The starting design is a 68-residue helical minibinder, modelled against a cytoplasmic protein from an unclassified Fibrobacter, or possibly one domain of it.

Target sequence: MTILLYMNFDELHKLSFKNRGVLSTATQCGCFYCKRLFAPSEITEWTDDGEETALCPYCSIDSVIPNLDNTLNAELLETMNQKFF

Starting binder sequence: SPLERGKFRLEQSGSKRYFKNFIKALKDKEEVRDKIEKLEEKMGENFEEPSKEDLKEIYEEVKEILEN

Co-folded model of the target and the binder:
């Protein structure tokens, strides 16, 4: 049984919070508010509580999640948007 | 749900960005926007520059709005 490598939406949502560390090792990420995919290197603004949470470089919402196990795509972002927005 | 999005972030009362983003996304929903705007009017300055206690009150009011 593969433990927690699945796209549990609550776990994905937690990855949008204080995610500087996990984003530093990712090659792709996406925002589930504006539903764009982009490289973590495009992130230039972080929250002012220790600069630990990414702000989307396109919409500025704190809803950026990393691509883990090649599961992040436009459909997943749409689903996350519907669940949390 | 929007409440799930804001849950852990409201414990970070020292950062205004989480609160501003929480409210911004709620107001994109027309069915709740009027109720949120009435809460803004009711609290006035306490909504624009909320204390930790104000943030807890706002969260509970938003929870009631979303659950009704």
């Amino acid at each position: 049984m593969t433990i927690l490598l699945y796209m549990n939406f609550d776990e994905l949502h937690k990855l949008s919070f204080k995610n500087r560390g996990v984003l530093s090792t990712a090659t792709q990420c996406g925002c589930f508010y504006c539903k764009r995919l982009f490289a973590p290197s495009e992130i230039t603004e972080w929250t002012d509580d220790g600069e630990e949470t990414a702000l989307c470089p396109y919409c500025s919402i704190d809803s950026v999640i990393p691509n883990l196990d090649n599961t992040l795509n436009a459909e997943l972002l749409e689903t996350m948007n519907q669940k949390f927005f | 749900s929007p409440l799930e999005r804001g849950k852990f972030r409201l414990e970070q009362s020292g950062s205004k960005r989480y609160f501003k983003n929480f409210i911004k996304a709620l107001k994109d929903k027309e069915e709740v926007r009027d109720k949120i705007e009435k809460l803004e009017e009711k609290m006035g300055e306490n909504f624009e520059e909320p204390s930790k206690e104000d943030l807890k009150e706002i969260y509970e009011e938003v929870k009631e709005i979303l659950e009704n």

All structures and outcomes here come from prediction, and none has been tested by experiment.

The binder meets the target with its first two helices. On the first, Arg9 forms a salt bridge with target Asp62, hydrogen-bonds to target Ser16 and lies against target Phe17. On the second, Tyr18 nestles among target Phe17, Thr47, Asp49, Thr53 and Asp62, while Asn21, Ala25 and Asp28 run alongside target Ser60 to Asp62, Tyr33 and Phe85. Each candidate is made from the best design so far, the parent, and compared with it.

What happens when the binder takes F8Y, R9E, N21D and K29L together?

The candidate is a far poorer predicted binder, with no reliable pose. In the parent, Phe8 touches target Lys14, Lys29 hydrogen-bonds to the backbone of target Phe85, and both Arg9 and Asn21 engage target Asp62. Putting acids at 9 and 21 plausibly turns that attraction into repulsion, though the four edits cannot be judged separately.

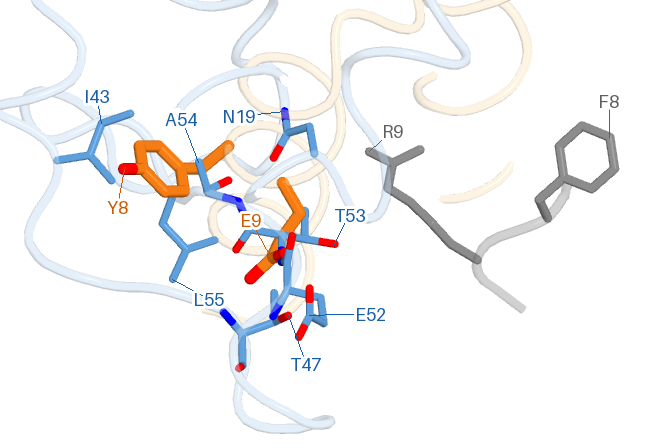
R9E and F8Y are laid onto the parent's pose near target Thr47, Thr53 and Leu55, with old side chains gray, new ones orange and target residues blue. Each close-up shows one of several predicted models, with close polar atoms joined by dashes; the text goes by what most predictions agree on, which may be fewer bonds.

How does the pair N21D and K29A fare?

It is expected to reduce affinity sharply, and again the binder cannot be placed with confidence. The amide of Asn21 hydrogen-bonds to target Asp62 and the backbone of target Ser60. Aspartate has a similar shape but lacks that donor and brings a negative charge. Losing the Lys29 side chain may also contribute.

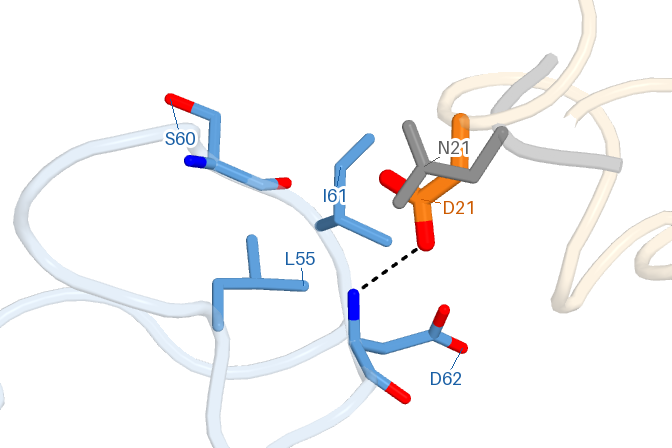
N21D is shown with target Leu55, Ser60, Ile61 and Asp62.

What about E4N with N21S?

This combination is computed to be unfavorable, and its pose is uncertain. Binder Glu4, on the first helix, rests on target Phe84 near the like-charged target Asp10, so neutralizing it could have helped. Serine at 21 is neutral too, but may be too short to bridge target Ser60 and Asp62. Either edit could be responsible.

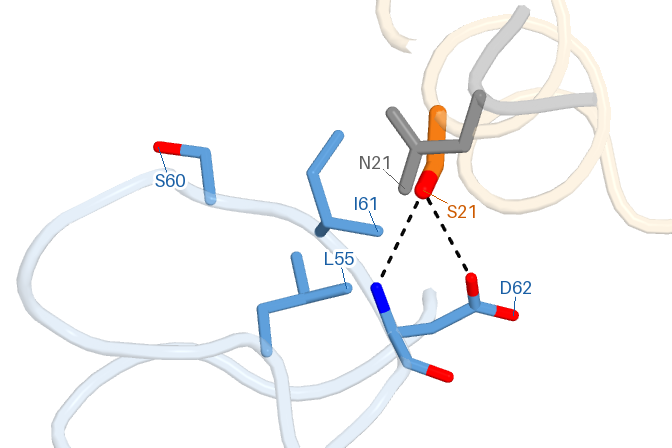
N21S appears beside target Ser60, Ile61 and Asp62.

What does A25V do on the second helix?

It is expected to enhance affinity, and this candidate becomes the parent. Ala25 touches target Tyr33 and Phe85, and valine keeps both while also reaching target Ile61. Its extra methyl groups probably fill this hydrophobic patch more fully. Elsewhere, binder Arg5 trades a hydrogen bond to the backbone of target Phe84 for a salt bridge with target Asp62 and contact with target His13.

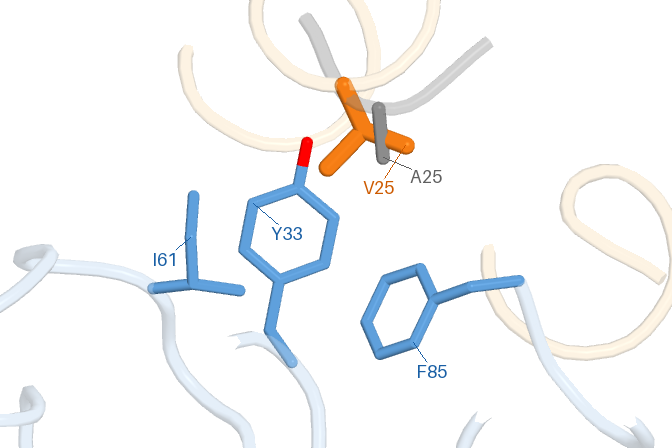
A25V is shown among target Tyr33, Ile61 and Phe85.

How do G6R, Q12E, R17I and E49N work as a set?

They make a better predicted binder, and all four are carried forward. Gly6 has no lasting contact, whereas Arg6 pairs with target Asp62. Glu12 keeps glutamine's contact with target Phe17 and adds a salt bridge to target Lys18. Ile17 lies against target Thr47 and Leu55 as the arginine did, offering a wholly nonpolar side chain, while binder loop position 49 stays off the interface. The new charge pairs are a plausible source of the gain, but no edit is isolated.

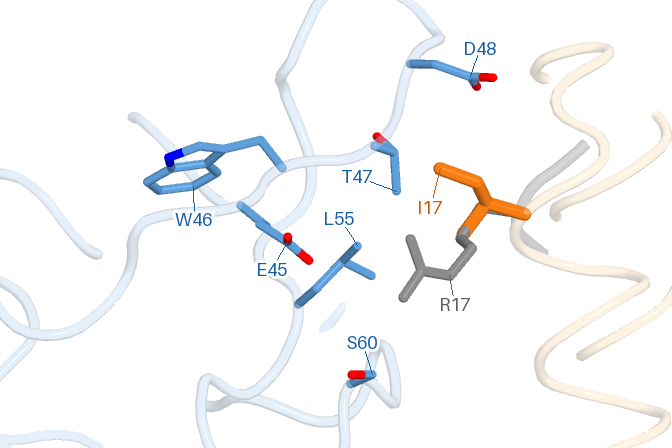
R17I is shown with target residues including Thr47, Asp48, Leu55 and Ser60.

What follows from S13R and D28E?

The pair is computed to be strongly unfavorable, leaving no dependable pose. Binder Ser13, in the loop between the first two helices, touches target Asp49, and binder Asp28 hydrogen-bonds to target Tyr33. Arginine might seem suited to an acidic neighbor, but both replacements are longer and may not fit. The old contacts do not reveal which matters more.

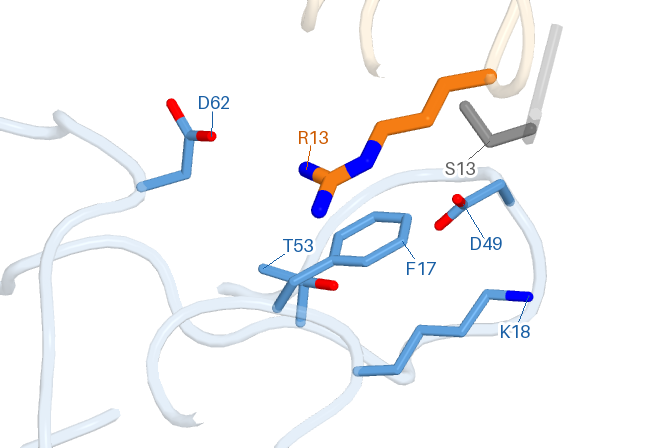
S13R is laid onto the parent's pose near target Phe17, Lys18, Asp49, Thr53 and Asp62.

And if the edits are P2R and R9Y?

Predicted affinity falls steeply, and the model finds no convincing placement. Binder Pro2 normally rests on target Phe84. Tyrosine at 9 could in principle stack on target Phe17, but it cannot reproduce arginine's salt bridge with target Asp62 or its array of hydrogen-bond donors. That is a likely cause, although P2R may share the blame.

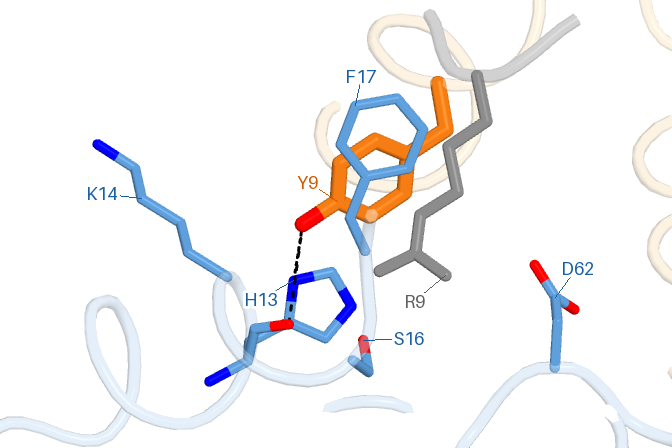
R9Y is shown near target His13, Lys14, Ser16, Phe17 and Asp62.

What is the effect of R6K alone?

The lysine version is a poorer predicted binder. It keeps the salt bridge with target Asp62 and even touches target Phe85, but binder Glu12 loses contact with target Phe17 and binder Tyr18 loses a hydrogen bond to target Thr47. Arginine's broader charged group may hold the helices in a better position, which suggests that charge alone is not enough.

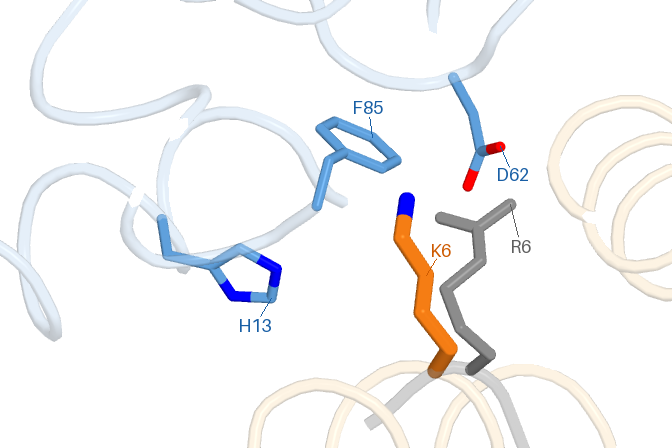
R6K appears with target His13, Asp62 and Phe85.

Where do S13A, Y18S, V25A and D28E lead?

They are expected to reduce affinity greatly, and no trustworthy pose emerges. Serine cannot span the space where binder Tyr18 lies against target Phe17 and hydrogen-bonds to target Thr47, Asp49 and Thr53. V25A undoes an earlier gain, while the other two edits alter the residues facing target Asp49 and Tyr33. Losing the tyrosine probably matters, but its share is unknown.

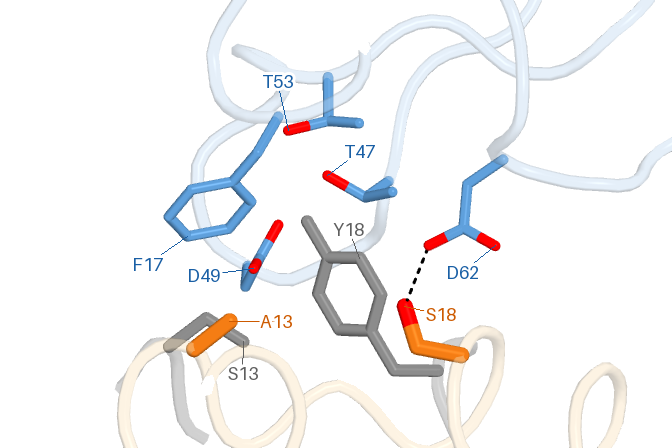
Y18S and S13A are shown with target Phe17, Thr47, Asp49, Thr53 and Asp62.

How does the binder respond to R5P and L55I?

The pair is computed to be favorable and passes into the new parent. Pro5 gives up arginine's salt bridge with target Asp10 but still lies against target His13 and Phe84, and binder Ser1 regains a backbone hydrogen bond to target Lys83. Proline is often tolerated in the first turn of a helix and may steady this end. Binder position 55, on the fourth helix, has no regular target contact before or after, though an indirect contribution is possible.

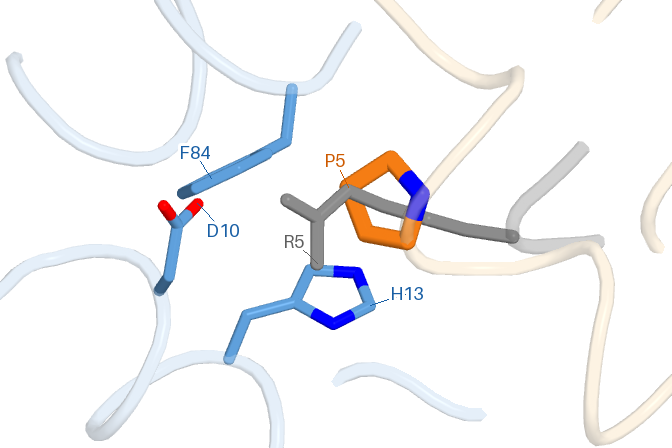
R5P is shown beside target Asp10, His13 and Phe84.

What does R9K change?

It yields a much poorer predicted binder. Lysine keeps the same partners, target Ser16, Phe17 and Asp62, including the salt bridge. Elsewhere, binder Ser1 loses its hydrogen bond while binder Lys24 gains contacts with target Cys59 and Ile61, which hardly explains so large a drop. Arginine's flat guanidinium group may satisfy several partners with better geometry than a single amine can.

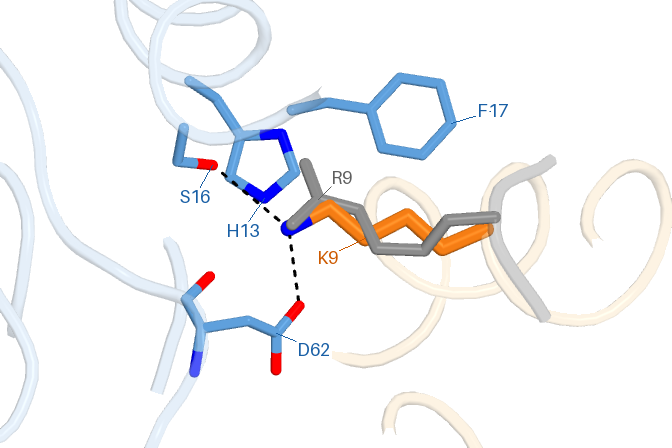
R9K is shown with target His13, Ser16, Phe17 and Asp62.

What comes of N46K, in a binder loop?

Predicted affinity is essentially unchanged, so the parent stays. Neither asparagine nor lysine makes a lasting target contact here. Binder Lys24 picks up a hydrogen bond to the backbone of target Cys59, with no evident benefit.

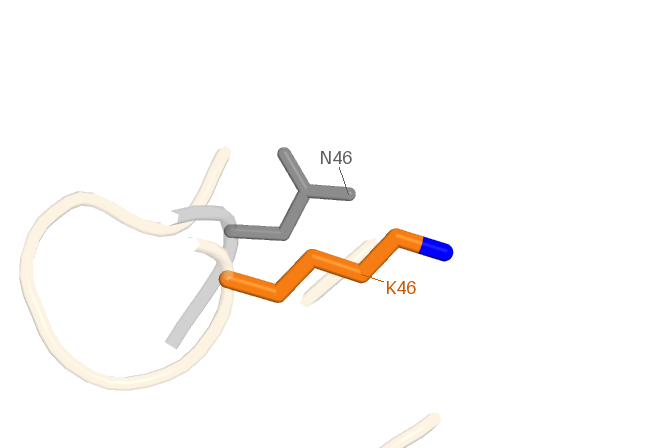
N46K is shown with no target residue close enough to draw.

How do P5H and F8W perform on the first helix?

Together they are computed to be highly unfavorable. His5 leaves target Phe84, hydrogen-bonds to target His13 and the Asp62 backbone, and touches target Phe32, Ser63 and Phe85. Trp8 keeps phenylalanine's contact with target Phe17 and adds target His13. The richer contacts do not account for the result, though the two larger rings may force a less suitable seating of the helix.

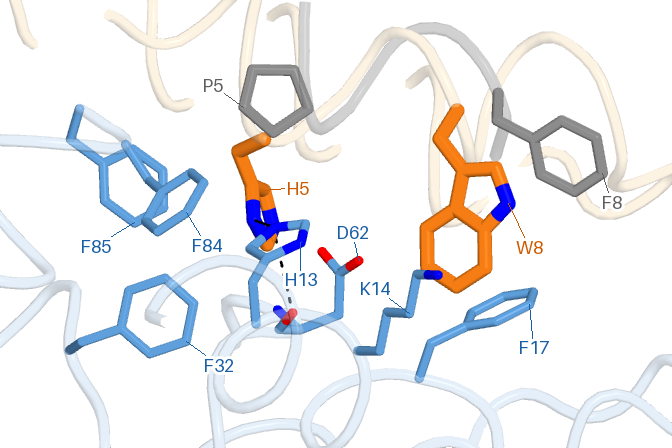
P5H and F8W are shown with the old binder laid onto the new pose, near target His13, Phe17, Phe32, Asp62, Phe84 and Phe85.

What happens with D28G?

This edit is expected to reduce affinity. Binder Asp28 hydrogen-bonds to target Tyr33, and glycine leaves nothing to take its place. Glycine may also loosen the end of the second helix. Since both candidates carrying the longer glutamate fared poorly too, albeit with other edits, aspartate's particular reach may matter.

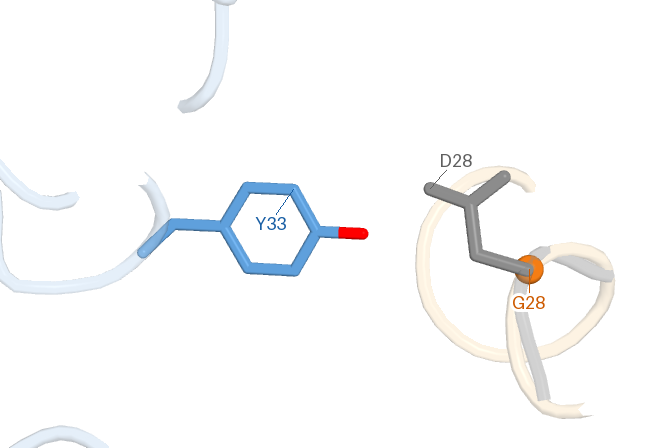
D28G is shown beside target Tyr33.

What does the charge reversal E48K do?

The candidate is a better predicted binder and takes over as parent. This binder loop position makes no steady target contact with either side chain. Elsewhere, binder Pro2 settles on target Phe84 and binder Ser1 loses its bond to target Lys83. These shifts offer no clear explanation, though a less negative binder may suit the acidic target.

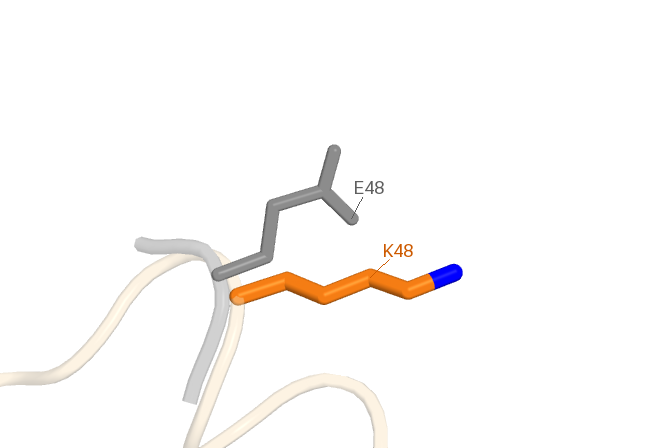
E48K is shown with no target residue within drawing range.

How does I17F fare on the second helix?

It is expected to reduce affinity markedly and is not kept. Phenylalanine retains isoleucine's contacts with target Thr47 and Leu55 and extends to target Asp48. The rigid ring may fit this spot badly or crowd that acid, whereas compact isoleucine and flexible arginine can both be accommodated.

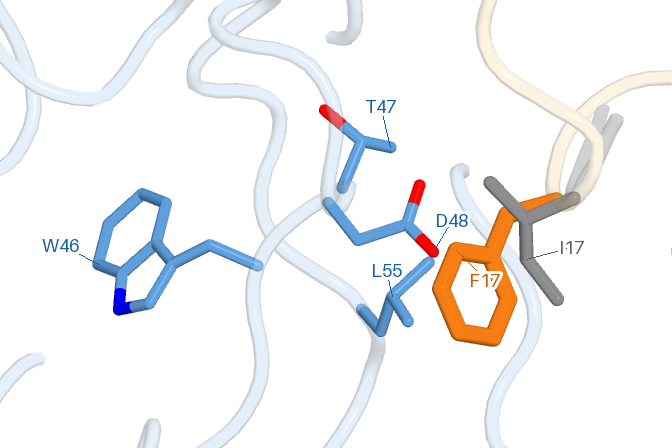
I17F is shown with target Trp46, Thr47, Asp48 and Leu55.

The best design overall is the E48K candidate, which also carries R5P, G6R, Q12E, R17I, A25V, E49N and L55I. It is a far better predicted binder than the starting design, and its interface is modelled with confidence.

Final binder sequence: SPLEPRKFRLEESGSKIYFKNFIKVLKDKEEVRDKIEKLEEKMGENFKNPSKEDIKEIYEEVKEILEN

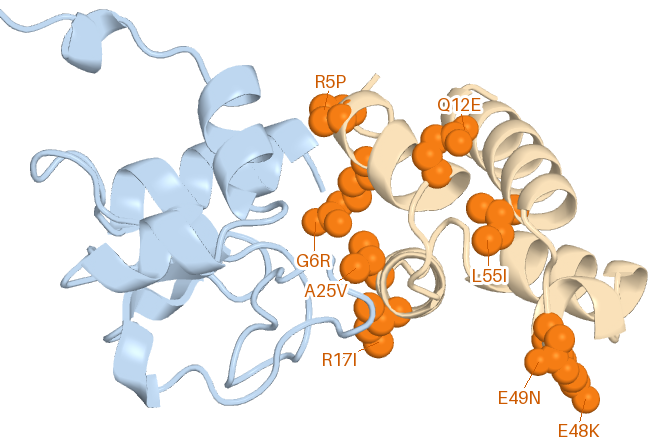
The final complex is shown with the target pale blue, the binder pale orange and the side chains that differ from the start as orange spheres.

So what does this target want from a binder?

The predictions favor an interface centered on target Asp62, met by arginines at binder positions 6 and 9 and a neutral asparagine at 21. Around that center, they favor valine at 25 against target Tyr33, Ile61 and Phe85, and aspartate at 28 to hydrogen-bond with that tyrosine. The best design also has Tyr18 bonding to target Thr47 and Thr53, Ile17 against target Leu55, Pro5 against target His13 and Phe84, and Phe8 against target Phe17, although the support for most of these comes from combined edits. Away from the interface, lysine is preferred over glutamate at binder position 48.

The predictions argue against lysine in place of either arginine, phenylalanine at 17 and glycine at 28. Less directly, they discourage acids facing target Asp62, small side chains at 18 or 21, and enlarging 5 and 8 together. Extra contacts alone do not make a better predicted binder here.